A phenylalanine, with its flat, oily ring set in a loop beside helices, is the landmark of this site on the pheromone binding protein of Rhyparobia maderae. Our binder is a nanobody. None of these binders has been made or assayed, so every structure and binding effect is a prediction.

Target: MRSLQLTCLLAVATATLADSTQSYKDAMGPLVRECMGSVSATEDDFKTVLNRNPLESRTAQCLLACALDKVGLISPEGAIYTGDDLMPVMNRLYGFNDFKTVMKAKAVNDCANQVNGAYPDRCDLIKNFTDCVRNSY

Starting binder: QVQLVESGGGLVQAGGSLRLSCAASGSDISKLLMGWYRQAPGKQRELVAAIDSEDNTAYADSVKGRFTLSRDNAKNTVYLQMNSLKPEDTAVYYCNVVLNRDYWGQGTQVTVSS

Backbone model:
């Protein structure tokens, strides 16, 4: 696989950013499309989620939450995976052979630990998770 | 919770080599994303190398080609072979589980003289 799929929540660099951004979009794009009907999302919501823009609408928050569940980031109990359970998702999105993927995984893990258990609503959980990752730079 | 002990540091001349060891106990590290970090005086701790459960490795640009990370699962230990050392590699080196919550050992000092 290859490269675009970052969770939109991870740090990016110029050359690796181009590969990681496309890898994220390739992995997440179809999953976000699958979720659009279930949350009544608009094309603007799709662009917001796929371009990693701030999730200001509840619909965009729920759209990303649905897609992150489909990619395997969210456990059956509704928590964001951490530790070694996180790495299969990170590898699916970005591959391991990129040092920046390791740095992204660390930010995702730290933020998951911070937000898990604090938000019973999954859409709120994902909103706060993405805010945490964005602020990790 | 894993316990990690770094060793193998020392004083070495520029161009020299050192091999650091990170012995783990309390948990099996063979399935974990393990990393080596370093912290120079007055600097933030930075990740320099990582190895996953399938022995895929990744390196920061500053050390790529000079440092090699490996693992011996029978000894529950990871190693960092550091070649072609430069004075700017001078730092305390730490190993850790990359996806860990802020536990750090004492590290091992590496000093590279010019």
């Amino acid at each position: 696989m290859r490269s675009l799929q970052l969770t939109c929540l991870l740090a990016v660099a110029t050359a690796t950013l181009a590969d990681s951004t496309q890898s994220y979009k390739d992995a997440m794009g179809p999953l976000v499309r699958e979720c659009m009907g279930s949350v009544s999302a608009t094309e603007d919501d799709f662009k917001t989620v796929l371009n990693r823009n701030p999730l200001e609408s509840r619909t965009a928050q729920c759209l990303l939450a649905c897609a992150l569940d489909k990619v395997g980031l969210i456990s059956p109990e509704g928590a964001i995976y951490t530790g070694d359970d996180l790495m299969p998702v990170m590898n699916r999105l970005y591959g391991f052979n990129d040092f920046k993927t390791v740095m992204k995984a660390k930010a995702v893990n730290d933020c998951a630990n911070q937000v898990n258990g604090a938000y019973p609503d999954r859409c709120d959980l994902i909103k706060n998770f993405t805010d945490c990752v964005r602020n990790s730079y | 919770q894993v316990q990690l002990v770094e060793s193998g540091g020392g004083l070495v001349q520029a161009g020299g080599s050192l091999r650091l060891s990170c012995a783990a106990s309390g948990s099996d590290i063979s399935k974990l994303l393990m990393g080596w970090y370093r912290q120079a005086p007055g600097k933030q701790r930075e990740l320099v190398a990582a190895i996953d459960s399938e022995d895929n490795t990744a390196y920061a640009d500053s050390v790529k080609g000079r440092f090699t990370l490996s693992r011996d699962n029978a000894k529950n230990t990871v190693y960092l072979q550091m070649n072609s050392l430069k004075p700017e590699d001078t730092a305390v080196y730490y190993c850790n589980v990359v996806l860990n919550r802020d536990y750090w050992g004492q590290g091992t000092q590496v000093t590279v003289s010019s």

Residues are numbered sequentially along each chain, without an antibody numbering scheme. The landmark is target F96, initially met by binder L33 in CDR1 and D52 and N56 in CDR2. Binder L99 in CDR3 lies against the helices, and framework L47 covers target F99 and M103. Each design modifies the template, meaning the best binder so far.

## Design 1

Problem: What is your verdict on Y59->R/L99->V: a help, a hindrance, or neither?

Solution: A hindrance to predicted binding, so the template stays. Binder L99 rests against target G83, M87, A105, K106 and N109. The shorter valine preserves the backbone hydrogen bond to N109 but loses M87 and K106. In CDR2, either residue at 59 only grazes target F99. Lost reach in CDR3 is the likelier cause, though the pair leaves that unproven.

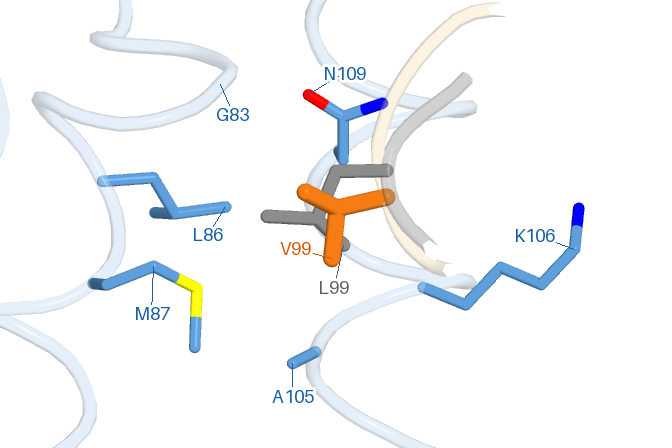
L99->V near target M87, K106 and N109, with the old side chain gray, the new one orange and target residues blue. Throughout, dashed lines are the polar contacts of just the one model drawn; only those that persist from model to model count as bonds in the text.

## Design 2

Problem: D52->P/Y59->N: keep or toss?

Solution: Toss; predicted binding worsens sharply, and no reliable complex emerges. Binder D52 lies against target F96, while Y59 is peripheral. Proline restricts the backbone and lacks an amide hydrogen, so it may distort CDR2.

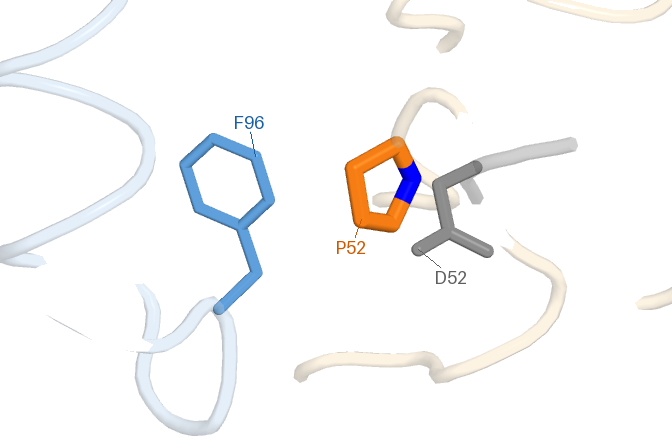
D52->P beside target F96.

## Design 3

Problem: What is the effect of N56->M/L99->N on binding?

Solution: Strongly negative in the prediction, and the template stands. Binder N56 touches target F96, which methionine could in principle suit. Asparagine at 99, however, puts a polar amide where leucine meets target M87 and A105. That mismatch is plausible, but there is no dependable model to inspect.

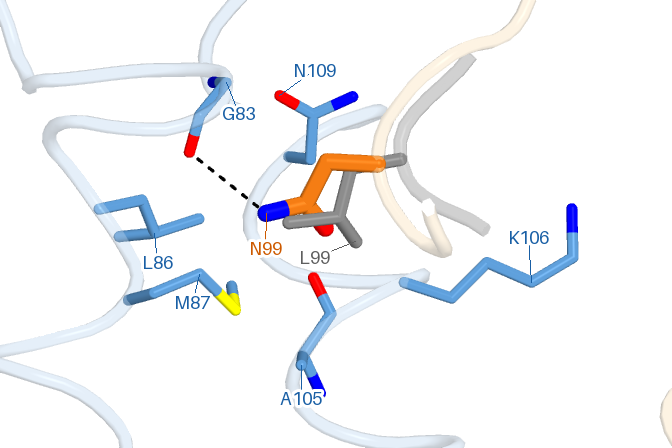
L99->N among target G83, M87, A105 and N109.

## Design 4

Problem: What does T57->F/A58->R do to affinity?

Solution: It greatly reduces predicted affinity, leaving the binder's placement uncertain, and both swaps are dropped. In CDR2, T57 only brushes target F96, while little A58 sits against target F99. A long, charged arginine may not fit there, and the added ring could also crowd the loop.

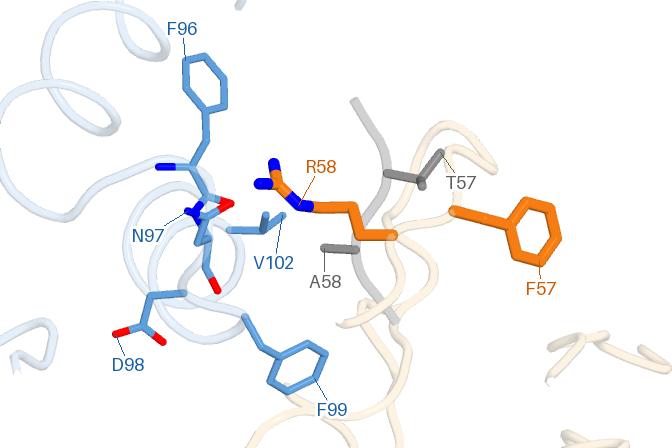
T57->F/A58->R near target F96, D98 and F99.

## Design 5

Problem: Does the L32->I/L33->E variant bind more or less avidly than the template?

Solution: Far less avidly, by prediction, so it is set aside without a credible pose. Binder L32 hardly reaches target D84, and isoleucine is a mild change. L33 lies against target M87 and F96, where burying glutamate's charge would probably be costly.

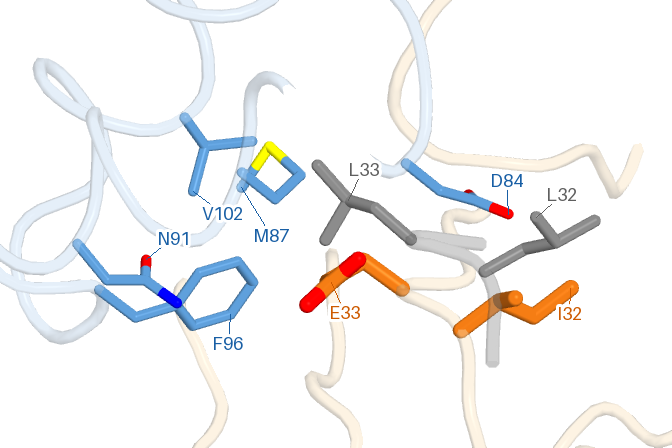
L32->I/L33->E near target D84, M87 and F96.

## Design 6

Problem: How does L99->N/R101->F compare with the template?

Solution: It is predicted to underperform badly, with no trustworthy complex, and is discarded. These CDR3 swaps replace the leucine against the helices and the arginine touching target N113. Asparagine at 99 has now fared poorly with different partners, which strengthens the suspicion against it.

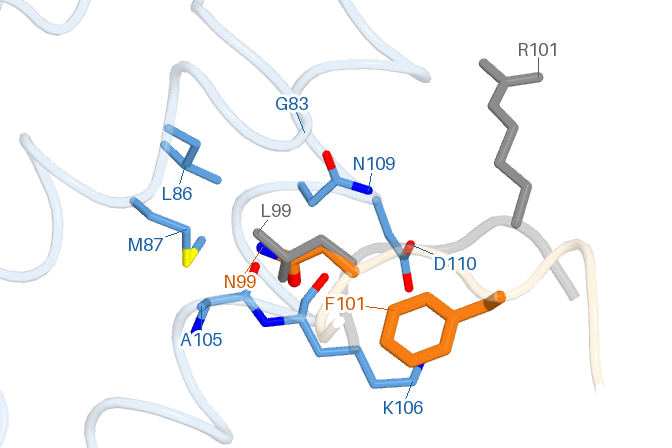
L99->N/R101->F near target M87, K106, N109 and D110.

## Design 7

Problem: Is D52->Y/T57->V a help, a hindrance, or neither?

Solution: A major hindrance to modelled binding, so the template remains. Tyrosine adds considerable bulk where binder D52 meets target F96, and valine removes the hydroxyl of T57. Crowding is possible, but the docking is too uncertain to show it.

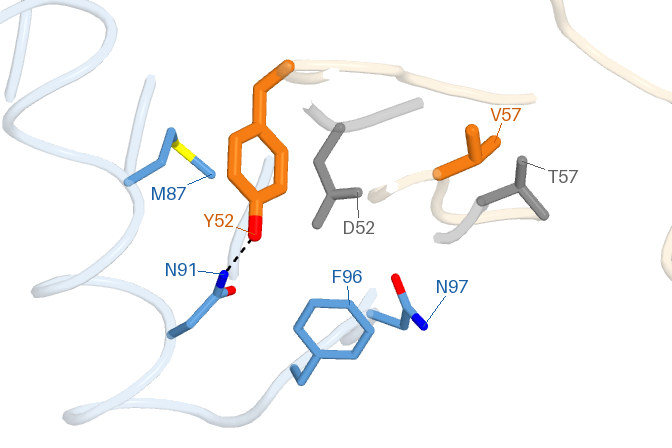
D52->Y/T57->V near target N91, F96 and N97.

## Design 8

Problem: L32->V/L99->A: keep or toss?

Solution: Toss; computed binding falls steeply, and the binder finds no convincing position. Binder L32 has little contact to lose, whereas alanine at 99 removes most of the side chain lying between target M87 and K106. Smaller or more polar residues seem ill suited to that spot.

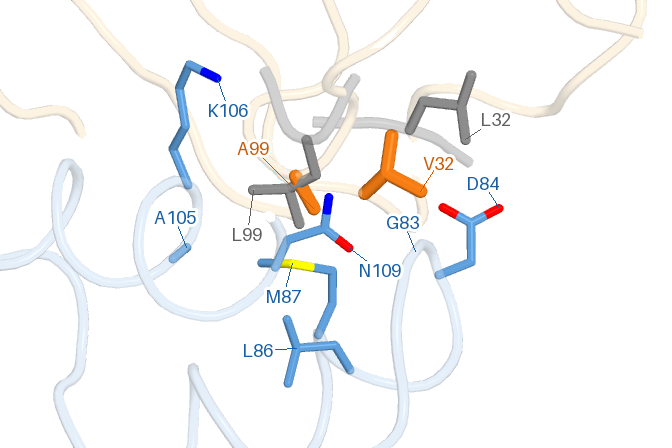
L32->V/L99->A near target D84, M87, A105 and K106.

## Design 9

Problem: What effect does L32->H/L99->F have on binding?

Solution: A positive one in the prediction, and this becomes the template. Binder H32 touches target D84 and hydrogen-bonds to it, something leucine's side chain cannot do. The backbone of binder L33 also bonds to D84.

Binder F99 retains target G83, M87, A105 and the backbone bond to N109, trading K106 for D84. A polar partner for the acid and a broader nonpolar face for the helices both make sense, and the credit cannot be divided.

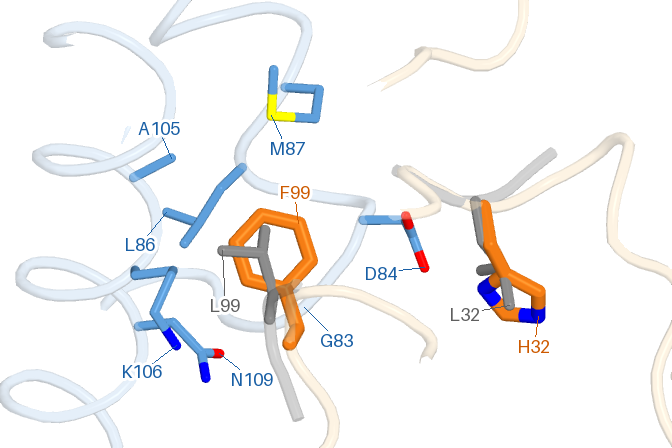
L32->H/L99->F near target D84, M87, A105 and N109.

## Design 10

Problem: What does A50->S/D52->S do to affinity?

Solution: It raises predicted affinity, and both CDR2 serines carry forward. S50 makes less contact with target V102 than alanine did, S52 still meets target F96, and binder A58 gains target D98. Meanwhile, binder L33 loses its bond to D84, N56 leaves F96, and R101 stops resting against target D110. These contacts do not readily explain the gain.

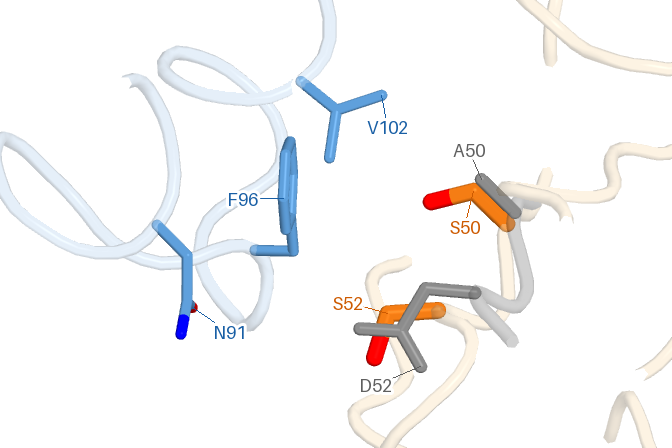
A50->S/D52->S near target N91, F96 and V102.

## Design 11

Problem: Does the S52->D/E54->R variant bind more or less avidly?

Solution: About equally, as modelled, so the template is retained. Binder 52 meets target F96 as either residue, and binder 54 only skims target N91 whatever its charge. Unless the swaps cancel, this argues against crediting the previous gain simply to removing aspartate.

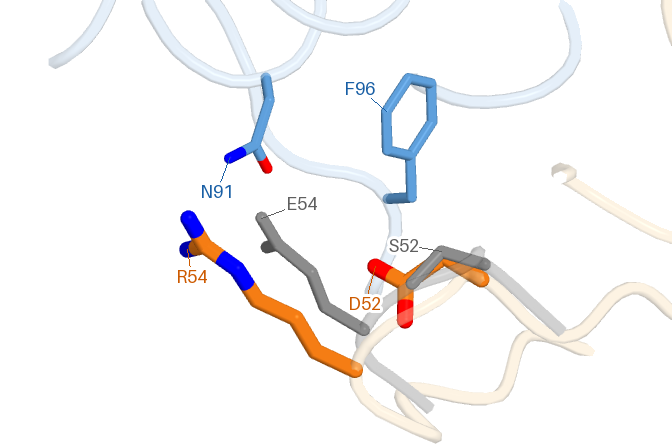
S52->D/E54->R near target N91 and F96.

## Design 12

Problem: How does the binder fare with T57->S/F99->L?

Solution: It is predicted to fall far below the template, which stays, and no firm pose results. Binder T57 only grazes target F96 and N97, so losing the ring against M87 and A105 looks the larger change. Yet leucine gives a workable pose in the starting binder, and every design altering T57 has done badly. Either swap could matter.

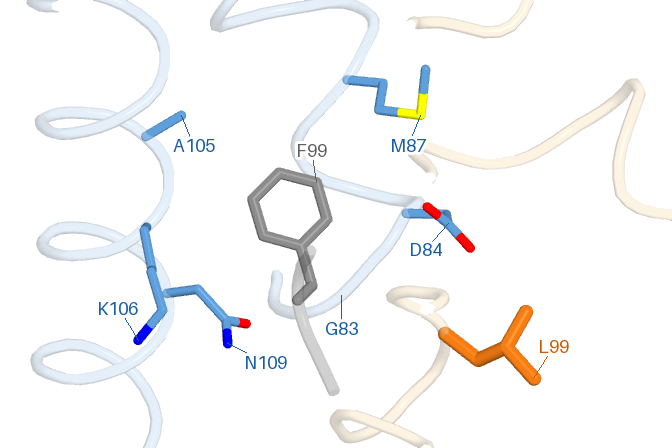
F99->L, laid onto the earlier design's pose, near target D84, M87, A105 and N109.

## Design 13

Problem: What is your verdict on L33->Y?

Solution: A help to predicted binding, giving a new template, and this swap earns the credit alone. Binder Y33 keeps target M87, gives up F96 and restores the backbone bond to D84. Aromatic rings often sit well against methionine, which may contribute.

The gain comes despite costs: binder S52 leaves target F96, A58 leaves D98, and binder F99 loses its backbone bond to N109. Binder R101 also comes near the similarly charged target K106.

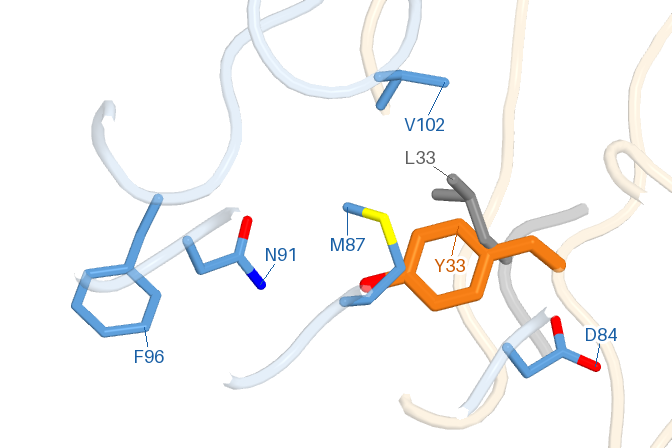
L33->Y near target D84, M87 and F96.

## Design 14

Problem: N56->R: keep or toss?

Solution: Either, since predicted binding hardly moves; the template keeps asparagine. Both residues at binder 56 lie against target N97, so the added charge finds no evident partner. Binder H32 loses some close contact with target D84.

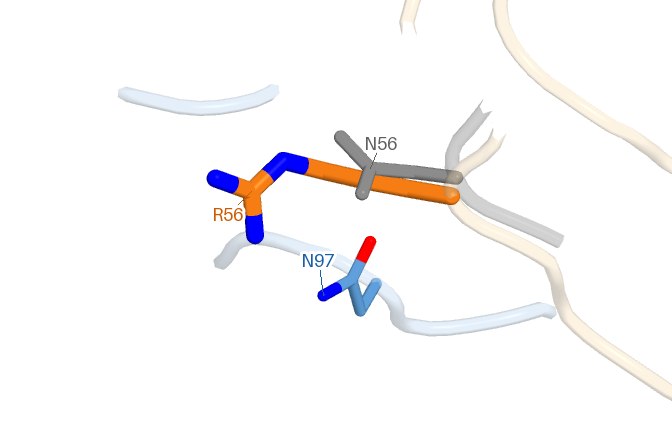
N56->R beside target N97.

## Design 15

Problem: What is the effect of N56->R/R101->P on binding?

Solution: Positive in the prediction, and both swaps are adopted. Binder R101 forms a salt bridge with target D110 but sits close to positive K106, while proline makes no lasting target contact. Binder 56 moves from target N97 to F96, and Y33 settles against D84.

Because N56->R alone changes little, the gain points to proline, alone or together with R56. Relieving repulsion or stiffening CDR3 may outweigh the lost salt bridge.

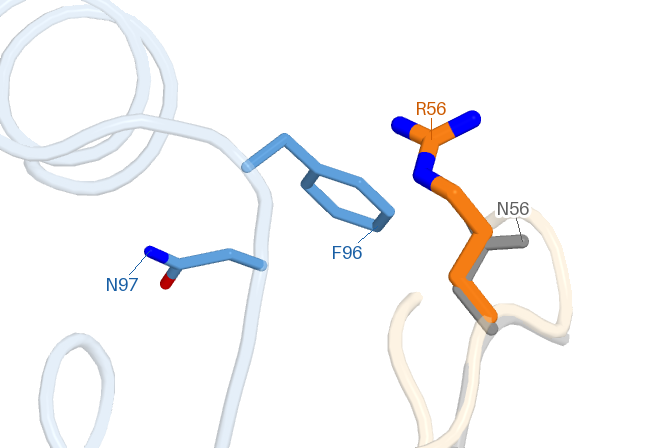
N56->R near target F96 and N97.

## What this target wants

Design 15 is the best overall, with a confidently modelled interface and predicted binding far better than the start. It carries L32->H/L33->Y/A50->S/D52->S/N56->R/L99->F/R101->P.

Final binder: QVQLVESGGGLVQAGGSLRLSCAASGSDISKHYMGWYRQAPGKQRELVASISSEDRTAYADSVKGRFTLSRDNAKNTVYLQMNSLKPEDTAVYYCNVVFNPDYWGQGTQVTVSS

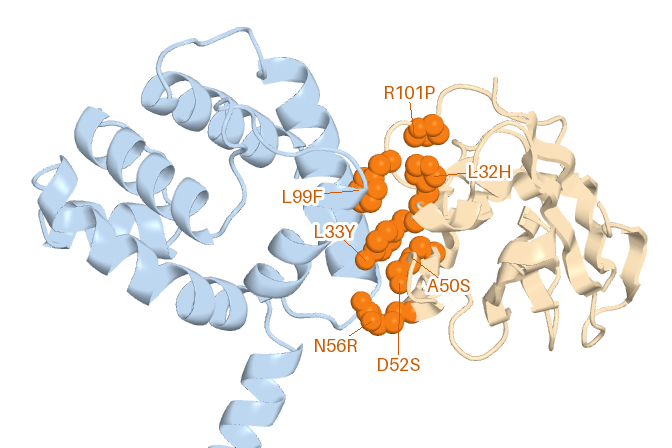
The whole final complex, with the target pale blue, the binder pale orange and side chains that differ from the start as orange spheres.

The predictions favor a large nonpolar side chain at binder 99, here phenylalanine, covering target G83, M87, A105 and their neighbours. They favor tyrosine at binder 33 against M87, and a hydrogen-bonding partner such as histidine at 32 for target D84.

Unchanged residues supply further support. Binder L47, A58 and A60 form a nonpolar surface for target F99. Binder Y37 and the V98 backbone hydrogen-bond to target K106, and binder N100 bonds to target N109 and N113. The landmark F96 is met by binder R56, though that arginine has no demonstrated benefit of its own.

The predictions disfavor small or polar residues at binder 99, an acid at 33, proline or bulk at 52, arginine at 58 and changes to T57, although all these warnings come from paired swaps. At binder 101, near target K106, they lean toward proline over a positive charge, even one that makes a salt bridge.